# Side-chain replacements in a nanobody against an HPr family protein

The target was an HPr family phosphocarrier protein from Bacillaceae.

Target sequence: MKRVSKEVTVNIREEQTITELSAGLQPYQADVYIEKMSRGSHMKVNVKSFLGLVTIHLENGDSITISAEGEDAEEALEMTARFFEV

Starting nanobody, numbered sequentially along the chain: EVQLVESGGGLVQPGGSLRLSCAASGFTFEFSWMYWVRQAPGKGLEWVSEIRPIGITTKYADSVEGRFTISRDNAKNTLYLQMNSLRPEDTAVYYCAKYGGGIPGTLDGLSSRGQGTLVTVSS

The predicted pose of the binder on its target:
């Protein structure tokens, strides 16, 4: 099982939504996670889970770690990283 | 609204080549899994090829592997199918399609397709 990760700074364009990212990730076998520190608490959520998306509250400028696990983890991670690029 | 417009079909002799294009709008093309499917006269719909959002990973039906190449230009919202070494059995209306849910790589997982472009391979 491949496990990969990357740190990114959140930068979501106005025409993008994280639900579009979640939808594009559904066909991948890998699970994809976002981790951040929020008010002293560490949060880790699965981007493919609607509940995870509701709870994490990303803002532009946040420093986060994205990670993926699975057969296609590298590609899933790269797609997720591109979502956060400008 | 999702729009997909295929072009580039035509009449070609066996062994020839064609390049199909699909202009996409109304959705975030760069994050979509994209497909070519085809329908030969009197036959059902056949899955042909898949390309993932990153554009590196591609898959092909056994009948076209080695002859067809799927590609995408995310800056132009355009999907392509390069068809080489064409055979009479490749004669079909070709459609581009996007993933819409369900099991990836299946016809049931596709949500939208265009009107198609006709490819005729005949002597």
């Amino acid at each position: 099982m491949k496990r990969v990760s990357k740190e990114v700074t959140v930068n979501i364009r106005e025409e993008q939504t994280i639900t579009e990212l979640s939808a594009g990730l559904q066909p991948y076998q890998a699970d994809v996670y976002i981790e951040k520190m929020s008010r002293g608490s560490h949060m880790k959520v699965n981007v493919k889970s609607f509940l995870g998306l509701v709870t994490i509250h990303l803002e532009n400028g946040d420093s986060i770690t994205i990670s993926a696990e699975g057969e296609d983890a590298e590609e899933a991670l790269e797609m997720t990283a591109r979502f956060f690029e400008v | 609204e999702v729009q997909l417009v295929e072009s580039g079909g035509g009449l070609v002799q066996p062994g020839g080549s064609l390049r199909l294009s699909c202009a996409a709008s109304g959705f975030t093309f760069e994050f979509s899994w994209m497909y070519w499917v085809r329908q030969a006269p009197g036959k059902g719909l056949e899955w042909v090829s898949e390309i993932r959002p990153i554009g590196i990973t591609t898959k092909y039906a056994d009948s076209v592997e080695g002859r067809f190449t799927i590609s995408r230009d995310n800056a132009k919202n355009t999907l392509y199918l390069q068809m080489n070494s064409l055979r009479p059995e490749d004669t079909a209306v070709y459609y581009c399609a996007k993933y819409g849910g369900g099991i990836p790589g299946t016809l049931d997982g596709l949500s939208s397709r265009g009107q198609g472009t006709l490819v005729t391979v005949s002597s």

All structures and binding outcomes described here were computed, and none was measured in an assay.

## Step 1. R52N/I56G

With R52N/I56G in CDR2, the predicted affinity of the binder for the target fell. Binder R52 had formed salt bridges with target D72 and E75, whereas I56 had made no stable contact. The variant could not be placed reliably on the target, and the effects of the two replacements were not separable.

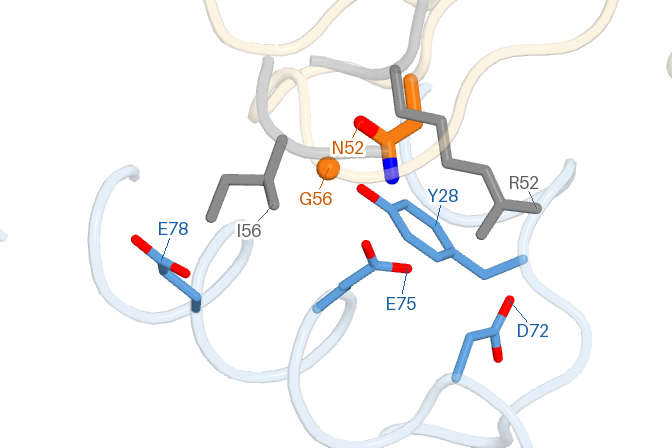
R52N/I56G near target Y28, D72, E75 and E78, with old side chains in gray, new ones in orange and target residues in blue. In every panel, a dashed line is a polar contact in that particular model; only those that persist from model to model count as bonds in the text.

## Step 2. E30Q/T57L

The binder with E30Q/T57L was expected to bind less avidly than the parent sequence. In CDR1, E30 had paired with target loop residue R13, and in CDR2, T57 had hydrogen-bonded to target E75. No dependable pose emerged, but losing the charge, the hydroxyl or both may have been responsible.

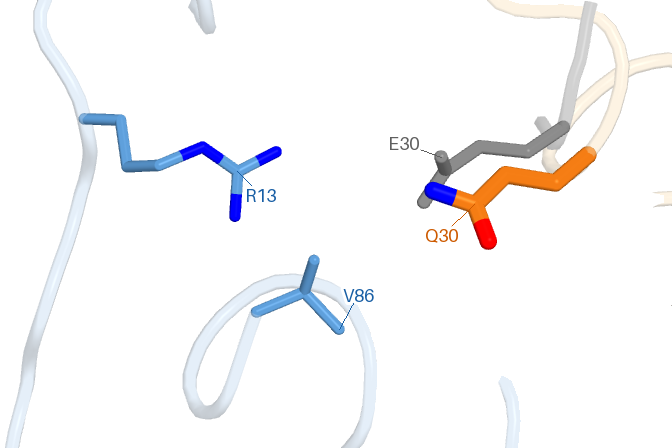
E30Q with target R13 and V86.

## Step 3. I54D

The I54D variant probably bound the target far worse. I54 of CDR2 had lain against E75, E78, M79 and R82 on a target helix. The variant's placement was uncertain, although a carboxylate would plausibly be repelled by the glutamates and costly to bury beside methionine.

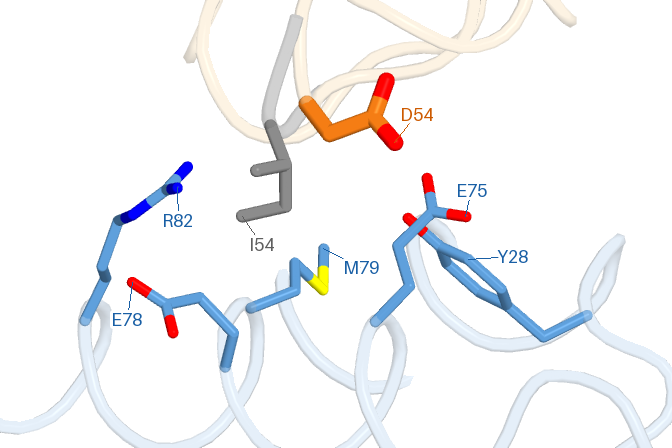
I54D with target Y28, E75, E78, M79 and R82.

## Step 4. I54G

The I54G variant was assessed next, and its computed binding was on par with that of the parent sequence, which was retained. Glycine only grazed target R82. Binder W33 also lost its hydrogen bond to the backbone of target G24, and binder R52 its packing against E75. The contacts did not explain why these losses were tolerated.

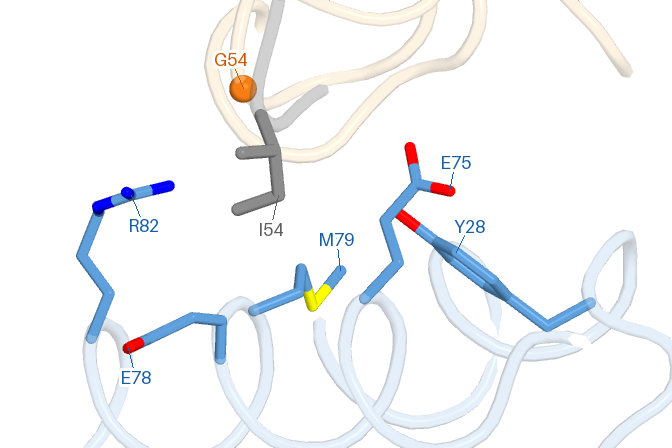
I54G with target Y28, E75, E78, M79 and R82.

## Step 5. R52H

R52H, when placed in the parent sequence, shifted predicted binding very unfavorably. The model settled on no reliable pose. Histidine, being shorter and mostly neutral, presumably could not maintain the salt bridges to target D72 and E75, and its rigid ring may have fitted poorly.

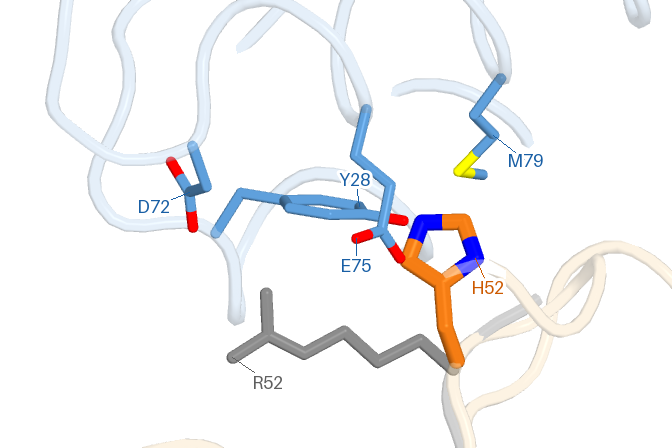
R52H overlaid on the parent pose, with target Y28, D72, E75 and M79.

## Step 6. R52T

Of the parent sequence and the R52T variant, the better predicted binder was the variant. Threonine gave up the salt bridges to target D72 and E75 but hydrogen-bonded to E75 and still packed against it. Binder I56 now reached E75 as well. A compact hydroxyl-bearing residue may have let CDR2 fit the helix more closely than arginine had. R52T was carried forward.

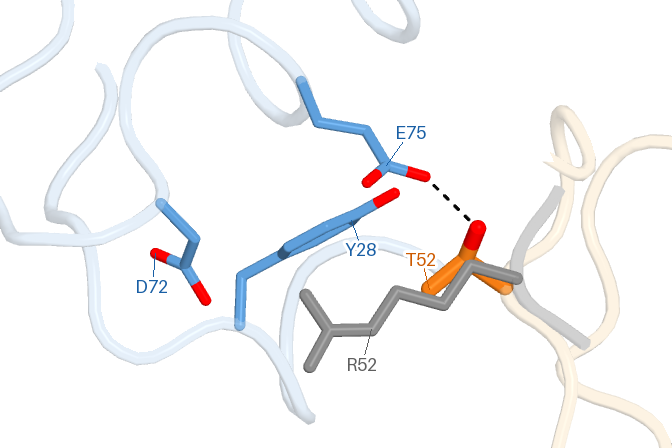
R52T with target Y28, D72 and E75.

## Step 7. T28L

With T28L in CDR1, the modelled affinity rose. A hydrogen bond to target E20 gave way to packing against Q16 and E20. Further packing appeared between binder F31 and target R82, binder P53 and target Y28, and binder Y99 and target Q26. Covering the aliphatic parts of polar side chains was perhaps worth more than a hydrogen bond for which water could compete. T28L joined the parent sequence.

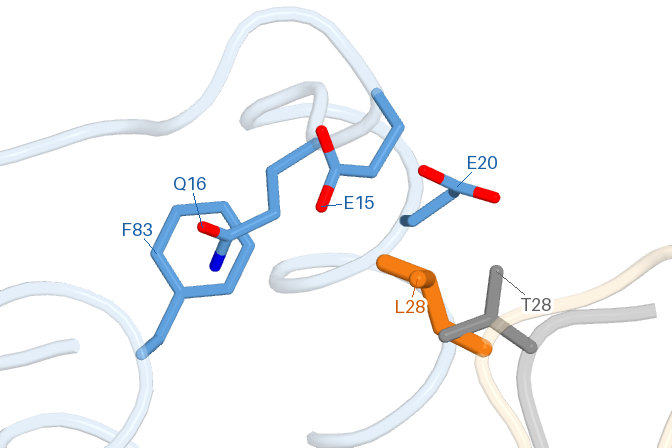
T28L with target E15, Q16, E20 and F83.

## Step 8. W33L

The binder with W33L was expected to bind far less avidly than the parent sequence. W33 of CDR1 had hydrogen-bonded to the backbone of target G24 while resting on P27 and Y28. Leucine offers neither the indole NH nor a broad flat face, which may explain why the variant had no well-defined pose.

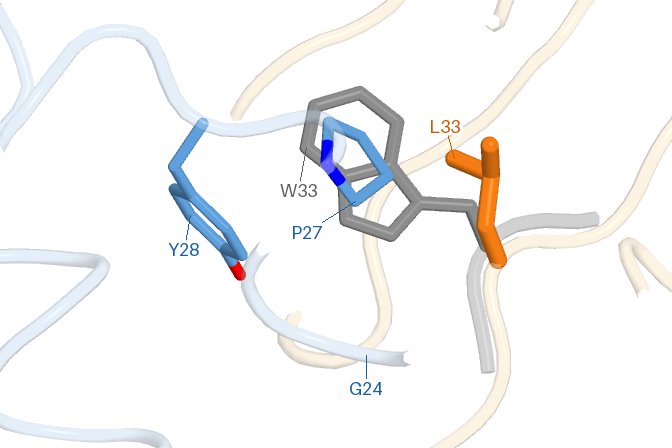
W33L with target G24, P27 and Y28.

## Step 9. F31L/Y99R

The F31L/Y99R variant bound the target better, according to the prediction. In CDR1, F31 had contacted target M79, R82 and F83, whereas leucine contacted E20, M79 and F83, preserving nonpolar cover of the helical surface. In CDR3, Y99 had lain against target Q26 and P27, but arginine only brushed P27. Binder P53 also lost contact with target Y28. Neither replacement could be credited alone, and both were kept.

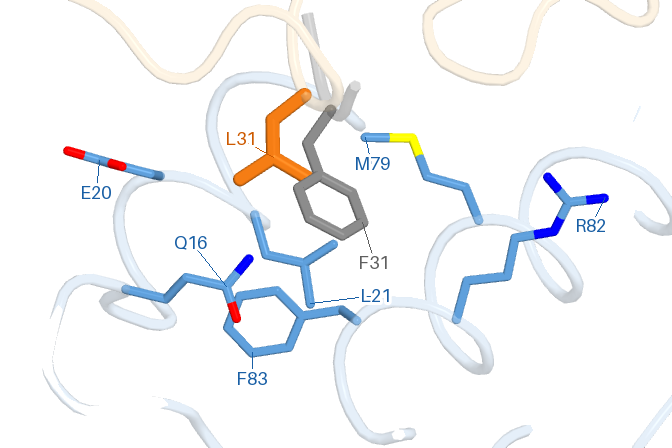
F31L with target Q16, E20, L21, M79, R82 and F83.

## Step 10. T52A

For the T52A variant, computed binding was far weaker than that of the parent sequence. Alanine touched target Y28 but lost both the hydrogen bond and the packing with E75. New backbone hydrogen bonds linking binder I56 and T57 to E75 did not compensate. This suggested that threonine contributed through its own contacts, and that small size alone was insufficient.

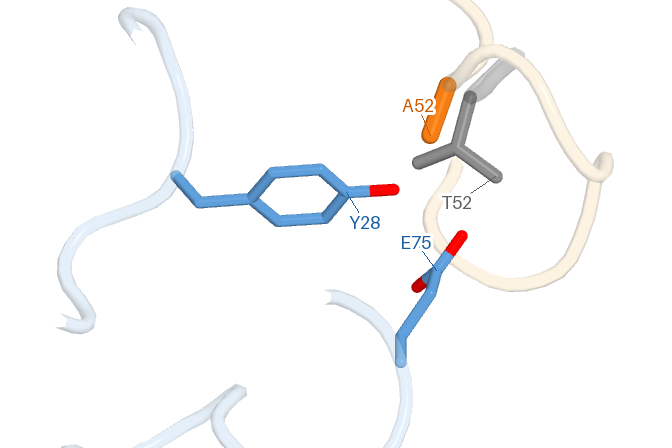
T52A with target Y28 and E75.

## Step 11. I56R

Placing I56R in the parent sequence shifted predicted binding unfavorably. Arginine retained the packing against target E75 and added salt bridges to E74 and E78, while binder L28 gained contact with target E15. These gains did not account for the result. Possibly the ion pairs failed to repay the cost of desolvating and ordering a long, charged side chain.

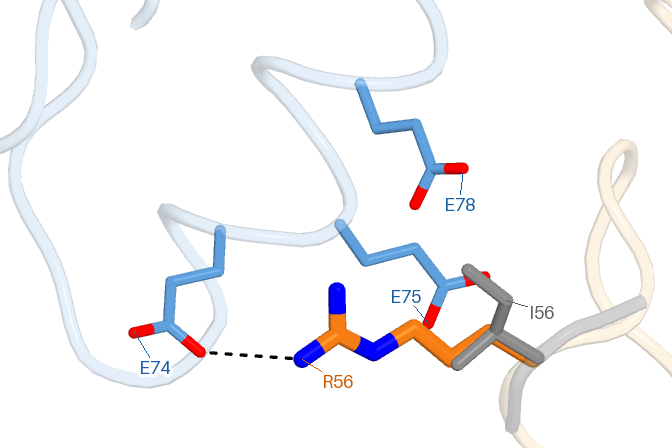
I56R with target E74, E75 and E78.

## Step 12. I54P

Between the parent sequence and the I54P variant, the better modelled binder was the parent, by a wide margin. Proline still met target E75 and M79 but no longer E78 or R82. Because glycine had been tolerated here in an earlier parent, lost packing alone seemed an incomplete explanation. Proline's constrained backbone and missing NH may have strained CDR2.

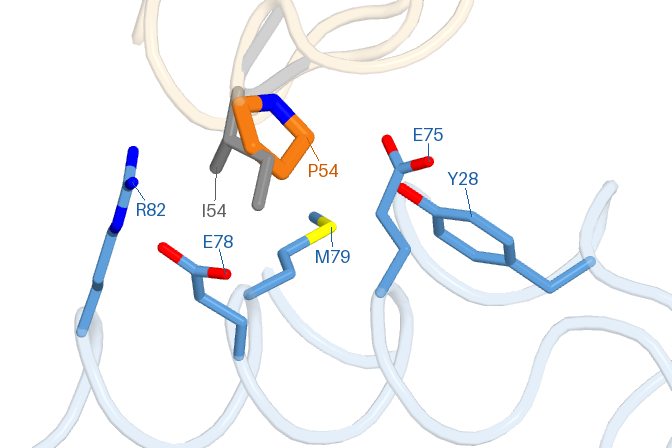
I54P with target Y28, E75, E78, M79 and R82.

## Step 13. G55R/I56V

With G55R/I56V in CDR2, the predicted affinity fell sharply. G55 had scarcely reached target E75, whereas arginine packed against it, made a backbone hydrogen bond to it and formed a salt bridge with E74. Valine at 56 lost the E75 contact.

The binder also shifted on the target. Its L28 gained a backbone hydrogen bond with target E20 and contact with F83, but its L31 left E20, its T52 stopped packing against E75, and its T57 lost the hydrogen bond to E75. This rearrangement may have outweighed the gains, though it could not be assigned to either replacement.

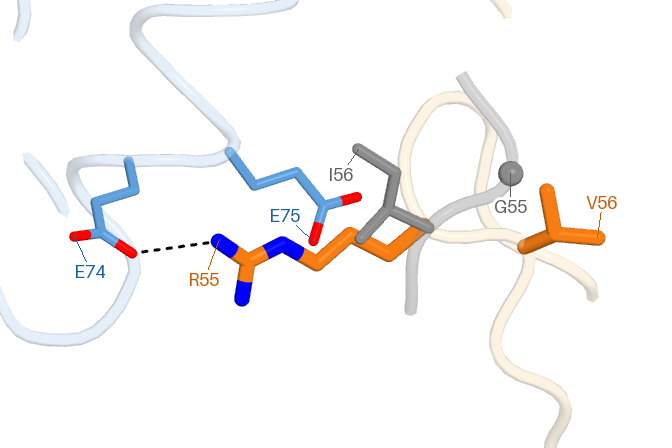
G55R/I56V with target E74 and E75.

## Step 14. I56N

The binder carrying I56N was predicted to bind much less avidly than the parent sequence. Isoleucine had rested against target E75, and no trustworthy pose was obtained with asparagine. As the two are broadly similar in size, the result pointed to a preference for nonpolar character here.

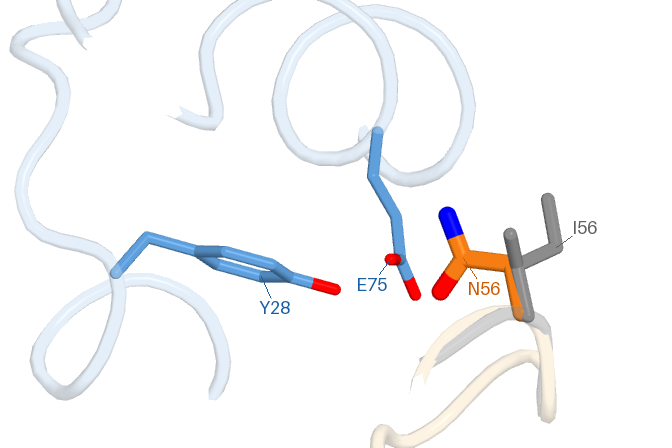
I56N overlaid on the parent pose, with target Y28 and E75.

## Step 15. I56Y

The I56Y variant, as modelled, bound the target worse. Whereas isoleucine had contacted only target E75, tyrosine packed against E75 and E78, made a backbone hydrogen bond with E75 and hydrogen-bonded to R82. The richer contacts left the decline unexplained, although a bulky ring may have been harder to accommodate in the loop.

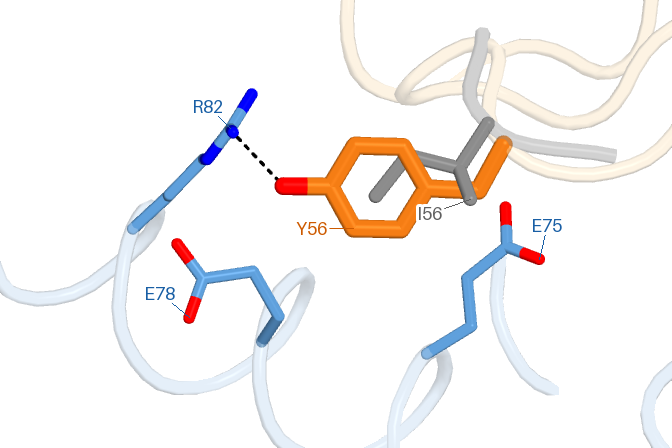
I56Y with target E75, E78 and R82.

## Step 16. L28H/E30Y

When L28H/E30Y was assessed, its computed binding was weaker than that of the parent sequence. Histidine packed against and hydrogen-bonded to target E20 but lost Q16. Tyrosine forfeited the salt bridge to target R13 and only skimmed T17 and F83, while binder W33 gained packing against target G24. Either loss could have mattered. As in step 2, removal of E30 accompanied a decline without being tested alone.

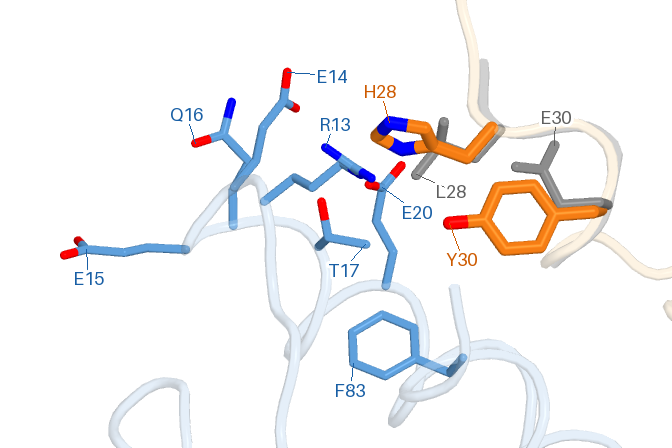
L28H/E30Y with target R13, Q16, T17, E20 and F83.

## Step 17. S32A/W33L

Introduced into the parent sequence, S32A/W33L caused a large unfavorable shift in predicted binding. S32 of CDR1 had made no persistent target contact, and the variant could not be positioned with confidence. Since W33L alone had behaved similarly in step 8, loss of the tryptophan's contacts with target G24, P27 and Y28 was the likelier cause.

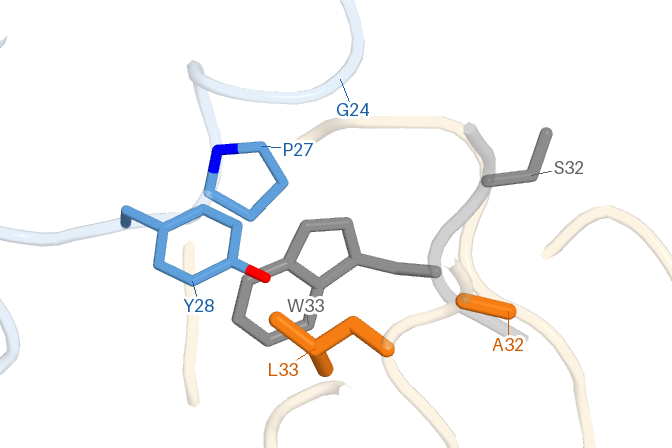
S32A/W33L with target G24, P27 and Y28.

## Step 18. I54T/G102S

Of the parent sequence and the I54T/G102S variant, the better predicted binder was the parent. Threonine hydrogen-bonded to target E75 and kept the packing against E75, M79 and R82, but not E78. Position 102 in CDR3 had no lasting contact as either glycine or serine, yet nearby binder P104 lost its contact with target P27. The decline could have arisen in either loop.

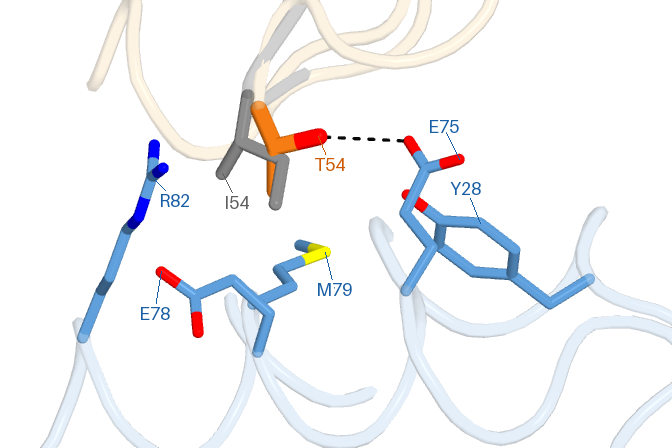
I54T with target Y28, E75, E78, M79 and R82.

## Final design and target preferences

The best design of the series carried T28L/F31L/R52T/Y99R, from steps 6, 7 and 9. It was predicted to bind far better than the starting nanobody, and its interface was modelled with confidence.

Final sequence: EVQLVESGGGLVQPGGSLRLSCAASGFLFELSWMYWVRQAPGKGLEWVSEITPIGITTKYADSVEGRFTISRDNAKNTLYLQMNSLRPEDTAVYYCAKRGGGIPGTLDGLSSRGQGTLVTVSS

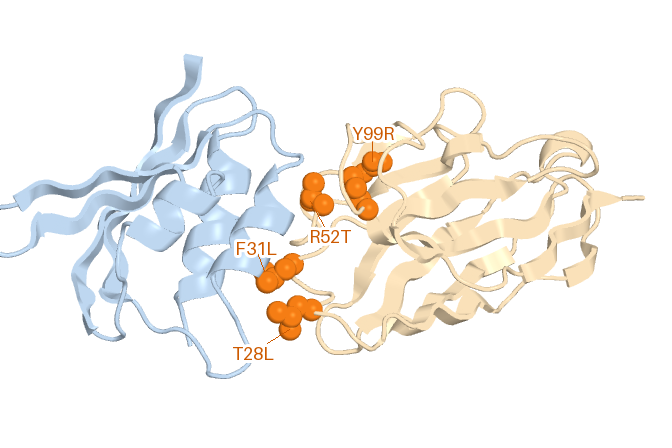
The final complex, with the target in pale blue, the binder in pale orange and side chains that differ from the start as orange spheres.

In CDR1, the predictions favored tryptophan at 33, bonded to the backbone of target G24 and lying on P27 and Y28, and leucine at 28, against target Q16 and E20. Glutamate at 30, paired with target R13, and leucine at 31, on target E20, M79 and F83, were supported only by double replacements. CDR3 contributed the contact of P104 with target P27, and no separate benefit of binder R99 was established.

In CDR2, the predictions favored compact hydroxyl-bearing and aliphatic side chains around target E75. Threonines at 52 and 57 supplied hydrogen bonds, with firmer evidence for 52, and isoleucine at 56 supplied packing. Binder P53 and I54 covered target M79, with I54 extending along the helix, although glycine at 54 was tolerated in the starting sequence.

The predictions disfavored leucine at 33, histidine or alanine at 52, aspartate or proline at 54, and asparagine, arginine or tyrosine at 56. Although the surface facing CDR2 was acidic, they favored close packing and short hydrogen-bond donors there over arginine salt bridges.